# Shaping a nanobody against a PilZ domain protein

The target is a PilZ domain-containing protein from Pseudidiomarina, possibly a single domain of it.

Target sequence: MATKRLNIDTEEQLRRAYMPFIKQGALFVATDDPYKLGDELTLVVRLPEDTEDTLVKGTVVWLSPATASTSDLRGIGVQFRDDKSHLRNRIETKLGNFGESASPTATM

The binder is a 120-residue nanobody, numbered sequentially along its chain rather than by an antibody scheme.

Starting sequence: QVQLQESGGGSVQAGGSLRLSCVASGSIFIINLMDWYRQAPGKQRELVAGIDSVGRTVYGDFVKGRFTISRDNAKNTVYLQMDSLKPEDTAVYYCAALILLPSNTLQEYWGHGTQVTVSS

Here is the predicted structure of the unmutated complex.
């Protein structure tokens, strides 16, 4: 099973990579490496401001070829399959916090 | 094939309101993100507001509270309600979308922009 590292440096990058409409969650992974639909891999993900990696098993559910103007959109969509590290929940939390105003009335 | 069309721009006095609309047309499977950006002359393009496929919103720090983004999935349309407008909001406003096509291809699209001018 192949392993792919994905370092996501900012919450805006995370928002663009995360696909909440896919059951169980999914991440877009920019890559020139050849993949096929149904390929299985392990993602090693570093989320913004995290000091530790998170592992999730996933399945390639779509392929995005590069266009002439958007080579950074060449890659794969990886649906989470066995998310024992709760990566989906951690992503949802970071994206919820990213969208909120910094307010004294916001409570934890 | 896929096109984004902005509307609702124009001139308004400070303190006024405008509502921008952006319609996505063409062959679309799902729209992952629909966002508004703006660019004033001599400045970098900056995110104003964004909304994802499940309704989660983000706002730029400088516009949060005055602007509200919303989305009508049945019409593939995003709206930006802009209230309490200030002269510094004068810019070209662009709609941008990250779209999954029926071919399972992920593509980024940009509209041509709509001018917003706020007079003091």
């Amino acid at each position: 099973m192949a392993t792919k590292r994905l370092n996501i440096d900012t919450e805006e990058q995370l928002r663009r990579a995360y696909m909440p409409f896919i059951k169980q969650g999914a991440l877009f992974v920019a890559t020139d490496d050849p993949y096929k639909l149904g390929d299985e891999l392990t993602l090693v993900v570093r989320l913004p401001e995290d000091t530790e990696d998170t592992l999730v098993k996933g399945t390639v559910v779509w392929l995005s070829p590069a266009t002439a103007s958007t080579s950074d959109l060449r890659g794969i969509g990886v649906q989470f399959r066995d998310d024992k590290s709760h990566l989906r929940n951690r992503i949802e939390t970071k994206l919820g916090n990213f969208g909120e105003s910094a307010s004294p009335t916001a409570t934890m | 094939q896929v096109q984004l069309q902005e509307s609702g721009g124009g001139s308004v006095q400070a303190g006024g309101s405008l509502r921008l609309s952006c319609v996505a047309s063409g062959s679309i499977f799902i729209i992952n993100l629909m966002d508004w950006y703006r660019q004033a002359p001599g400045k970098q393009r900056e995110l104003v507001a964004g909304i994802d496929s499940v309704g989660r919103t983000v706002y730029g720090d400088f516009v949060k509270g005055r602007f509200t983004i919303s989305r009508d999935n049945a019409k593939n349309t995003v709206y930006l309600q802009m209230d309490s407008l200030k002269p510094e909001d004068t810019a070209v406003y662009y709609c941008a979308a990250l779209i999954l096509l029926p071919s399972n291809t992920l593509q980024e699209y940009w509209g041509h922009g709509t001018q917003v001018t706020v007079s003091s």

The site on the target includes charged helical residues (E12, R15, R16, E92), a hydrophobic patch (M19, P20, F21, F28, W62) and a loop carrying P65, T67 and A68. All structures and binding changes here are computed, and none is measured in the lab.

Each step alters the current lead, initially the starting design. Replacements are always in the binder.

## Step 1

The replacements are V to A at position 54 in CDR2 and L to F at position 106 in CDR3. V54 rests on target P20. L106 lies against target M19, F28 and W62, with a backbone hydrogen bond to S64. Is the pair predicted to be favourable or unfavourable for binding?

Strongly unfavourable. No reliable binding arrangement emerges, so there are no new contacts to read. Alanine may give up useful packing, or phenylalanine may crowd its pocket, but the two effects cannot be separated.

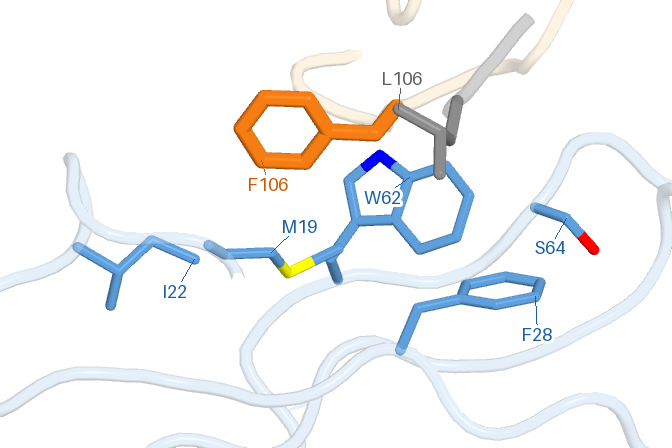
L to F at position 106 with target M19, F28 and W62, showing the old side chain in gray, the new one in orange and the target in blue. The close-ups each come from a single predicted structure, whose polar contacts are dashed; the text goes by what most predictions agree on, which may be fewer bonds.

## Step 2

The replacement is T to L at position 105 in CDR3, where threonine sits against target P65. Does predicted binding go up, go down or stay flat?

Down. Leucine only grazes target L63 and P65, although binder E108 gains contact with target L73. The longer side chain seems to fit poorly beside this loop.

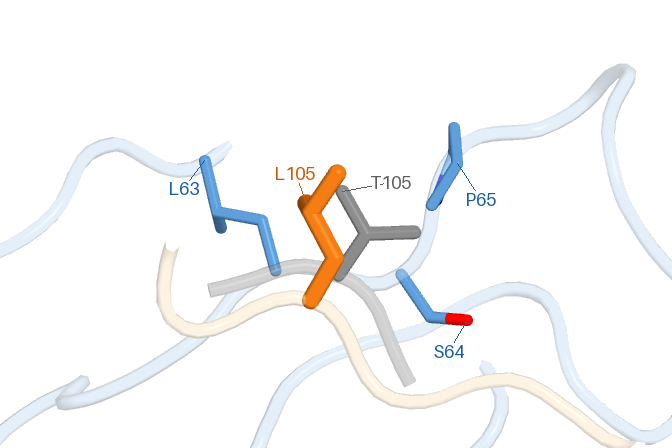
T to L at position 105, with target L63, S64 and P65.

## Step 3

CDR3 takes L to G at position 101 and L to R at position 106. L101 has no consistent target contact, while L106 lies against target M19, F28 and W62. Does this variant show enhanced predicted affinity over the current lead?

Yes, enhanced, and it becomes the current lead. R106 no longer packs against target M19 or W62, but keeps F28 and the backbone bond to S64, and adds a hydrogen bond to the backbone of target R16. G101 brushes target W62, which binder F29 now contacts too. Arginine's long stem and polar tip may suit this spot, though the gain could also come from glycine freeing the loop.

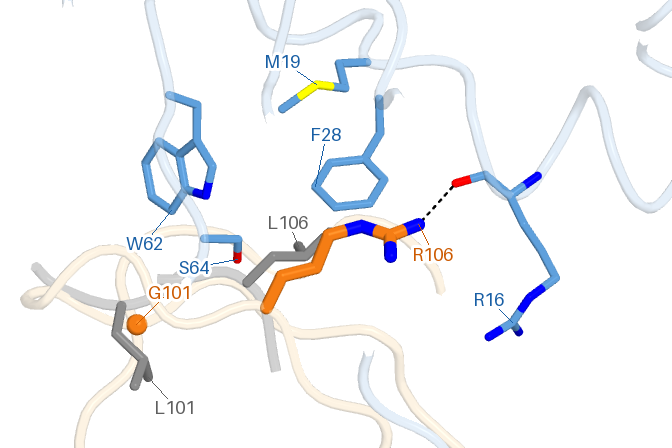
L to R at position 106 and L to G at position 101, with target R16, F28, W62 and S64.

## Step 4

The replacement is E to D at position 108 in CDR3, where glutamate forms a salt bridge with target R16. Is it predicted to raise, lower or preserve binding?

It raises it, and D108 joins the current lead. The salt bridge remains, and binder R106 now lies near the like charge of target R16. The contacts do not explain the gain, though a shorter acid may hold its partner with less freedom to move.

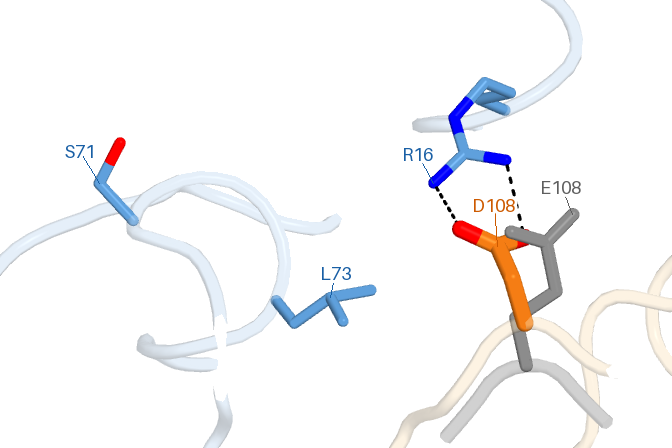
E to D at position 108, with target R16, S71 and L73.

## Step 5

CDR3 takes L to F at position 100 and T to G at position 105. L100 rests on target F21 and W62, and T105 now only skims target W62 and P65. Is the predicted effect favourable or unfavourable?

Favourable, so both enter the current lead. F100 adds target M19 to its contacts, and G105 lightly touches W62, P65 and A68. The binder repositions: its N104 gives up packing against target W62 and a backbone bond to S64, while its S103 gains a backbone hydrogen bond to target T67. The ring plausibly covers the hydrophobic patch better while glycine lets the loop settle, but neither is tested alone.

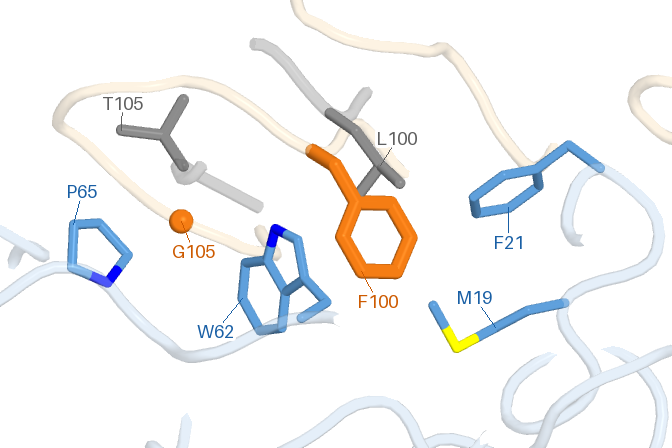
L to F at position 100 and T to G at position 105, with target M19, F21, W62 and P65.

## Step 6

The replacement is G to S at position 55 in CDR2, which makes no lasting contact with the target. Up, down or flat for predicted binding?

Flat, and the current lead stands. Serine makes no lasting contact either, so its hydroxyl apparently finds no partner on the target.

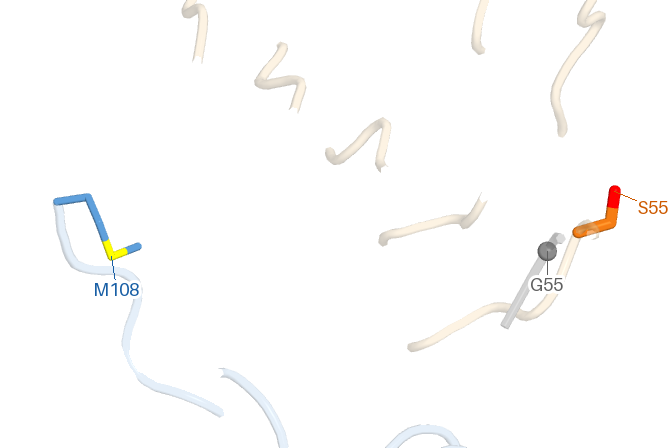
G to S at position 55, with target M108.

## Step 7

The replacements are T to S at position 57 in CDR2 and D to S at position 108. T57 grazes target F98 and G99, and D108 pairs with target R16. Is predicted affinity enhanced?

No, it is comparable, and neither is kept. S57 loses those faint contacts, while S108 hydrogen-bonds to target R16. A short polar side chain seems able to stand in for the salt bridge.

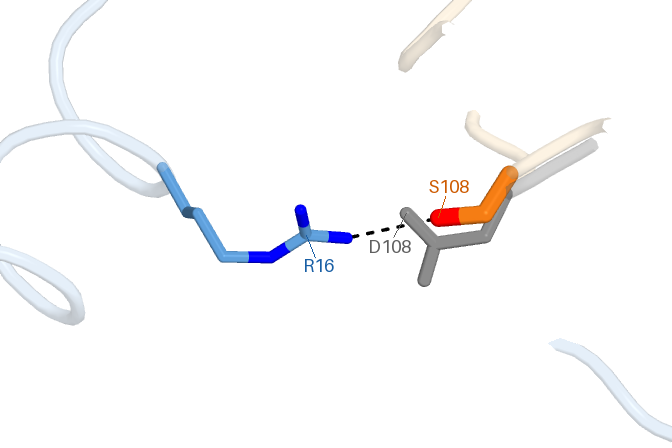
D to S at position 108, with target R16.

## Step 8

The replacements are G to T at position 105 and R to L at position 106, both starting residues. G105 skims target W62, P65 and A68. R106 lies against target F28 and bonds to the backbone of R16. Does this raise, lower or preserve predicted binding?

It lowers it sharply. T105 meets target P65 and L106 meets F28 and L73, but the bond to the R16 backbone goes. The binder moves, losing its S103 bond to target T67 and its S53 contact with target F21. The added packing apparently cannot make up for these losses, although each replacement's share is unknown.

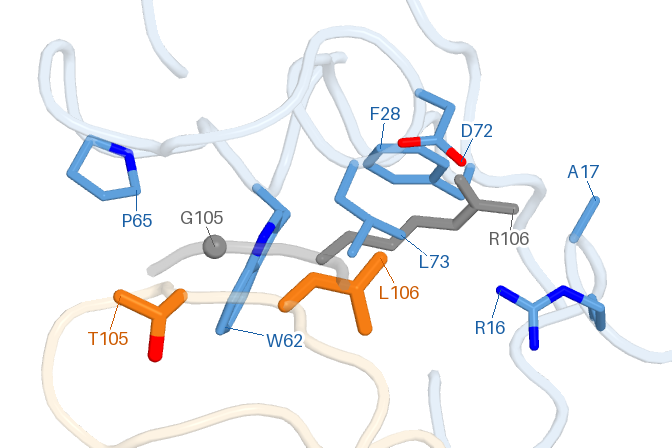
R to L at position 106 and G to T at position 105, with target R16, F28, W62, P65 and L73.

## Step 9

The replacement is P to I at position 102 in CDR3, where proline lightly touches target P65 and T67. Is the prediction favourable or unfavourable?

Neither; it looks neutral, and proline stays. Isoleucine only brushes target P65, and binder V58 gains contact with target G99. The loop does not appear to depend on proline's rigidity here.

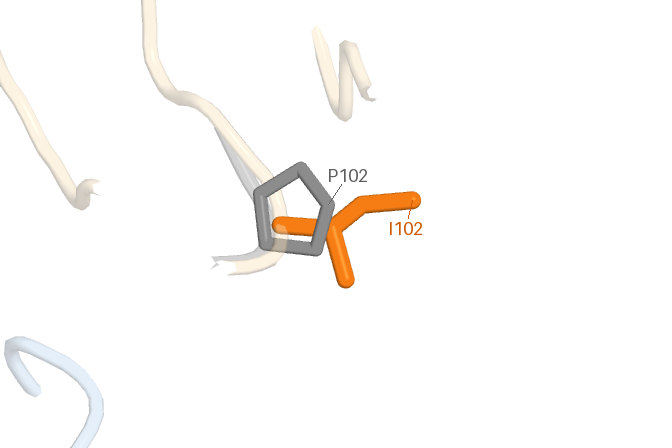
P to I at position 102, with no target residue near enough to draw.

## Step 10

CDR3 takes N to G at position 104 and D to E at position 108. N104 grazes target P65 and A68, and D108 forms the salt bridge with target R16. Which way does predicted binding go?

Down. E108 keeps the salt bridge and G104 skims target W62, L63 and P65, but the binder shifts and its S103 loses the bond to target T67. Step 4 suggests that glutamate bears some of the cost, and a second glycine beside G105 may also loosen the loop.

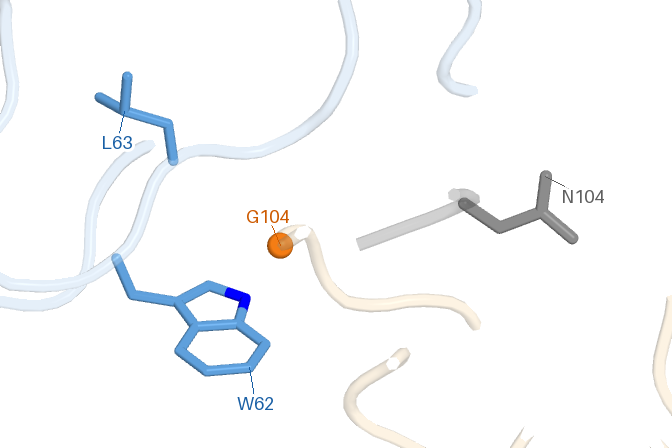
N to G at position 104, with target W62 and L63 and the old binder overlaid on the new pose.

## Step 11

The replacements are G to M at position 55 and N to T at position 104. G55 has no regular partner, and N104 lightly touches target P65 and A68. Does the variant show enhanced predicted affinity?

No, comparable, so the current lead is unchanged. M55 finds no partner, and T104 keeps the same light contacts. Both side chains probably lie too far toward the edge to contribute much.

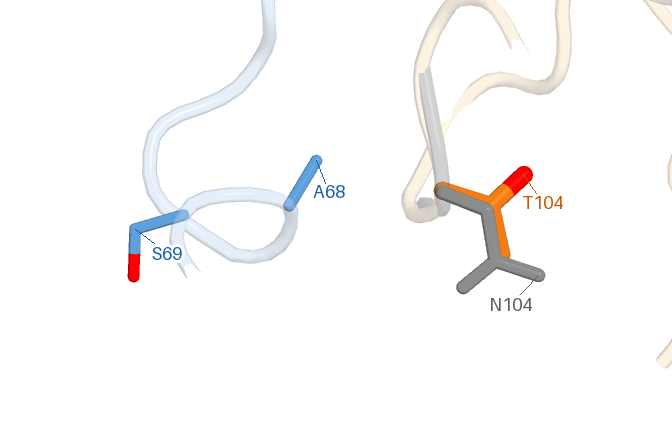
N to T at position 104, with target A68 and S69.

## Step 12

The replacements are I to Y at position 51 in CDR2 and G to W at position 105. I51 brushes target R15, and G105 skims target W62, P65 and A68. Is binding predicted to be raised, lowered or preserved?

Lowered. Y51 still only brushes target R15, while W105 presses against P65 and A68. The binder shifts, bringing its N104 and R106 against target W62 and breaking its S103 bond to target T67. Tryptophan's bulk probably displaces the loop, though a cost from tyrosine cannot be excluded.

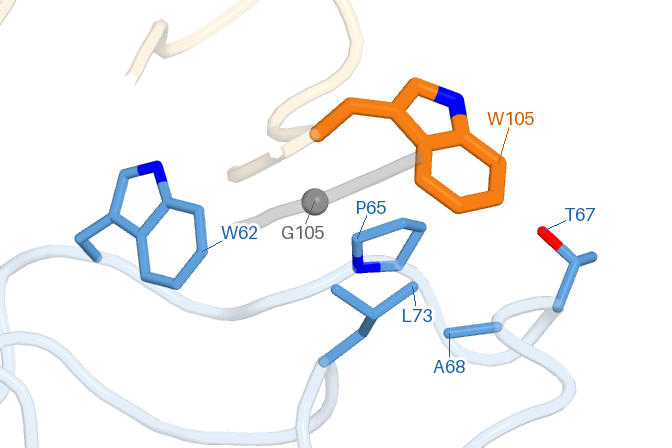
G to W at position 105, with target W62, P65, T67 and A68.

## Step 13

The replacements are Y to N at position 59 in CDR2 and R to Y at position 106. Y59 rests on target A102, and R106 contacts target F28 and the backbone of R16. Is the pair favourable or unfavourable for predicted binding?

Unfavourable. N59 is left just grazing target A102. Y106 keeps both the backbone bond and F28, and adds target L73, so those contacts alone do not secure the result. The loss may reflect weaker packing at 59 or a rigid ring fitting less well at 106.

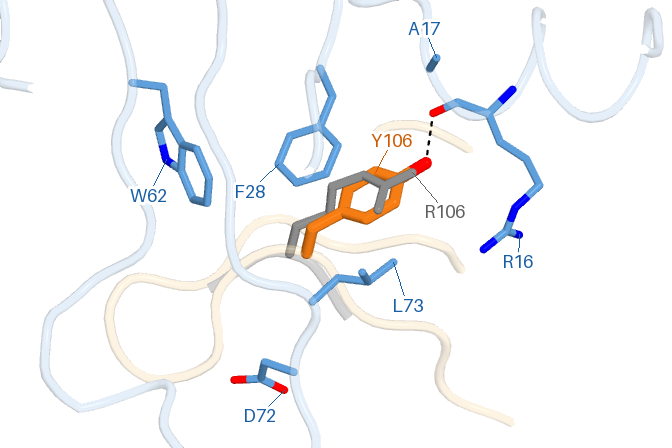
R to Y at position 106, with target R16, F28 and L73.

## Step 14

The replacement is V to I at position 58 in CDR2, where valine lies against target R15 and F98. Is predicted binding up, down or flat?

Flat, and valine stays. Isoleucine meets the same residues, suggesting room for the extra carbon but no reward for it.

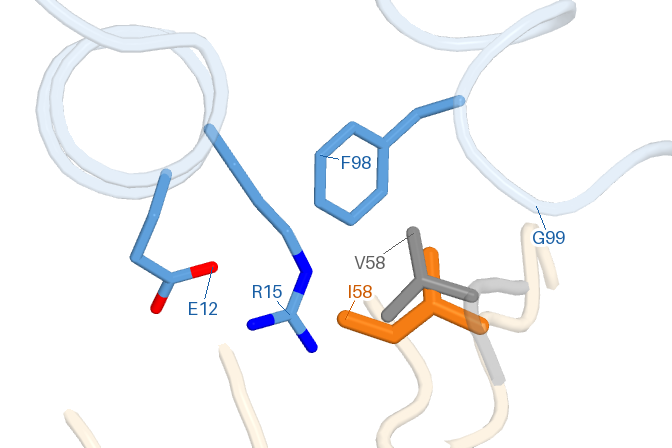
V to I at position 58, with target E12, R15, F98 and G99.

## Step 15

The replacement is G to I at position 105, where glycine lightly touches target W62, P65 and A68. Is predicted affinity enhanced over the current lead?

No, diminished. I105 sits against target P65 and the binder moves. Its N104 gains contact with target W62 and a hydrogen bond to the backbone of L63, but its S103 loses the bond to target T67. This single replacement echoes steps 8 and 12, suggesting that a side chain at 105 pushes the loop out of its preferred position.

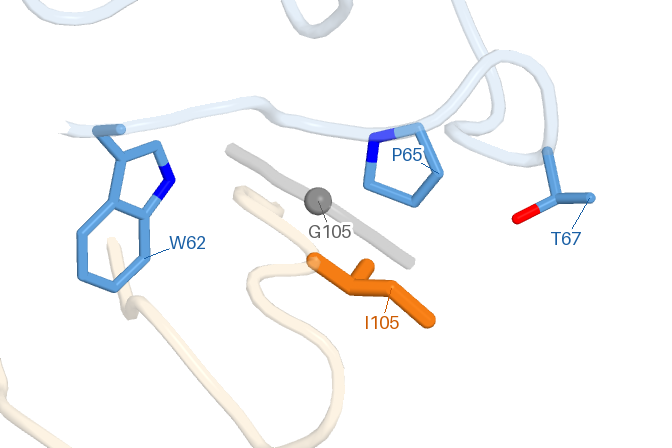
G to I at position 105, with target W62, P65 and T67.

## Step 16

CDR2 takes G to E at position 50 and D to I at position 52. G50 grazes target R15, and D52 grazes target P20. Do they raise, lower or preserve predicted binding?

They lower it greatly, even though E50 forms a salt bridge with target R15 and I52 reaches target L95. The binder is displaced, and its N32 and S53 come off target F21. There may be too little room for a long side chain at 50, though losing the aspartate could matter too.

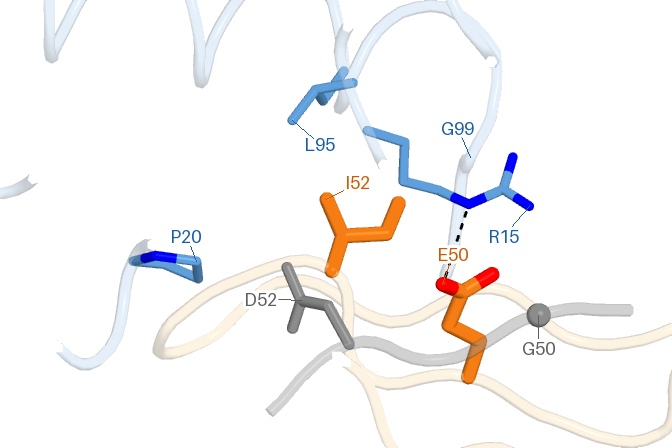
D to I at position 52 and G to E at position 50, with target R15, P20 and L95.

## Step 17

The replacements are G to R at position 50 and F to P at position 100. G50 lies at the edge of target R15, and F100 covers target M19, F21 and W62. Is the predicted effect favourable or unfavourable?

Strongly unfavourable, with no trustworthy arrangement of the complex. Arginine would bring bulk and a like charge beside target R15, while proline removes the ring and constrains the backbone. Either could be responsible.

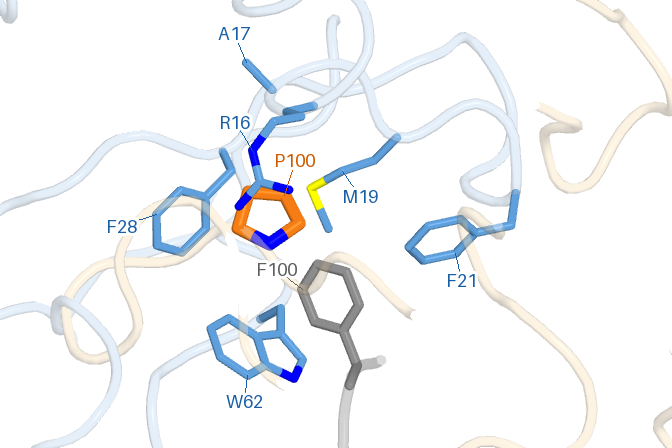
F to P at position 100, with target M19, F21 and W62 and the variant overlaid on the earlier design's pose.

## Step 18

The replacements are I to M at position 30 in CDR1 and Y to W at position 59. I30 rests on target F21, and Y59 on target A102. Does predicted binding rise, fall or stay flat?

It stays flat, and neither is carried forward. M30 keeps target F21, while W59 extends across target A102, S103 and P104. Covering more of this stretch near the target's C terminus seems to add little.

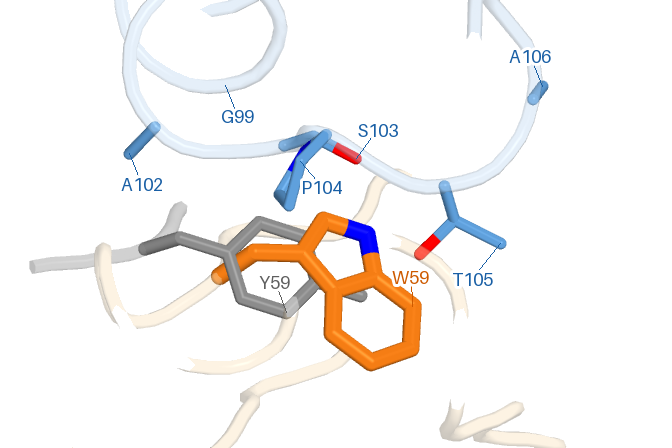
Y to W at position 59, with target A102, S103 and P104.

## Step 19

The replacement is I to L at position 51, where isoleucine only brushes target R15. Does this variant show enhanced predicted affinity?

No, comparable, and isoleucine stays. Leucine makes the same faint contact, as might be expected from an isomer so loosely involved with the target.

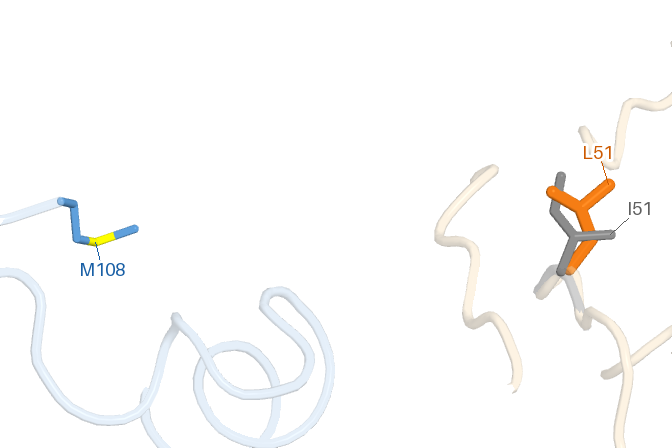
I to L at position 51, with target M108.

## The best design

The design from step 5 is the best overall, with a confidently modelled interface and far better predicted binding than the start. It carries F100, G101, G105, R106 and D108, all in CDR3.

Final sequence: QVQLQESGGGSVQAGGSLRLSCVASGSIFIINLMDWYRQAPGKQRELVAGIDSVGRTVYGDFVKGRFTISRDNAKNTVYLQMDSLKPEDTAVYYCAALIFGPSNGRQDYWGHGTQVTVSS

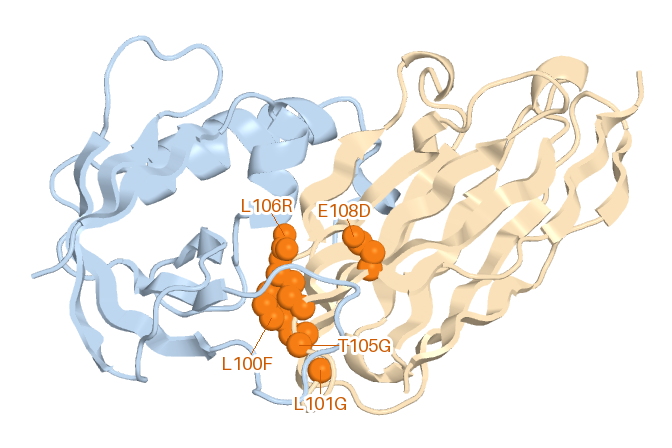
The whole final complex, with the target in pale blue, the binder in pale orange and the side chains that differ from the start as orange spheres.

## What this target wants from a binder

The predictions favour a covered hydrophobic patch. Binder F100 spans target M19, F21 and W62, while binder I30, N32 and S53 surround target F21 and binder V54 rests on target P20. Along the helices, binder L33, V58 and L98 supply nonpolar packing around target R15, R16 and F98.

Charged partners flank this core, with binder D35 pairing with target R15 and binder R56 with target E92, though neither is varied here. Facing target R16, position 108 does best with a short polar residue: aspartate beats glutamate, and serine appears adequate. At 106 the favoured designs have arginine, reaching target F28 and the R16 backbone, although it is never changed alone.

Beside the target's P65 loop, the models favour glycine at 105 and an arrangement that lets binder S103 bond to target T67. Conservative replacements at binder positions 30, 51, 57 and 58 change little, as do those tried at 55 and 102.

The predictions argue against bulk at 105 and, less certainly because they come in pairs, against long charged residues at 50, proline at 100 and glycine at 104. A new contact, even a salt bridge, tends not to pay when it pulls the binder off target F21 or T67.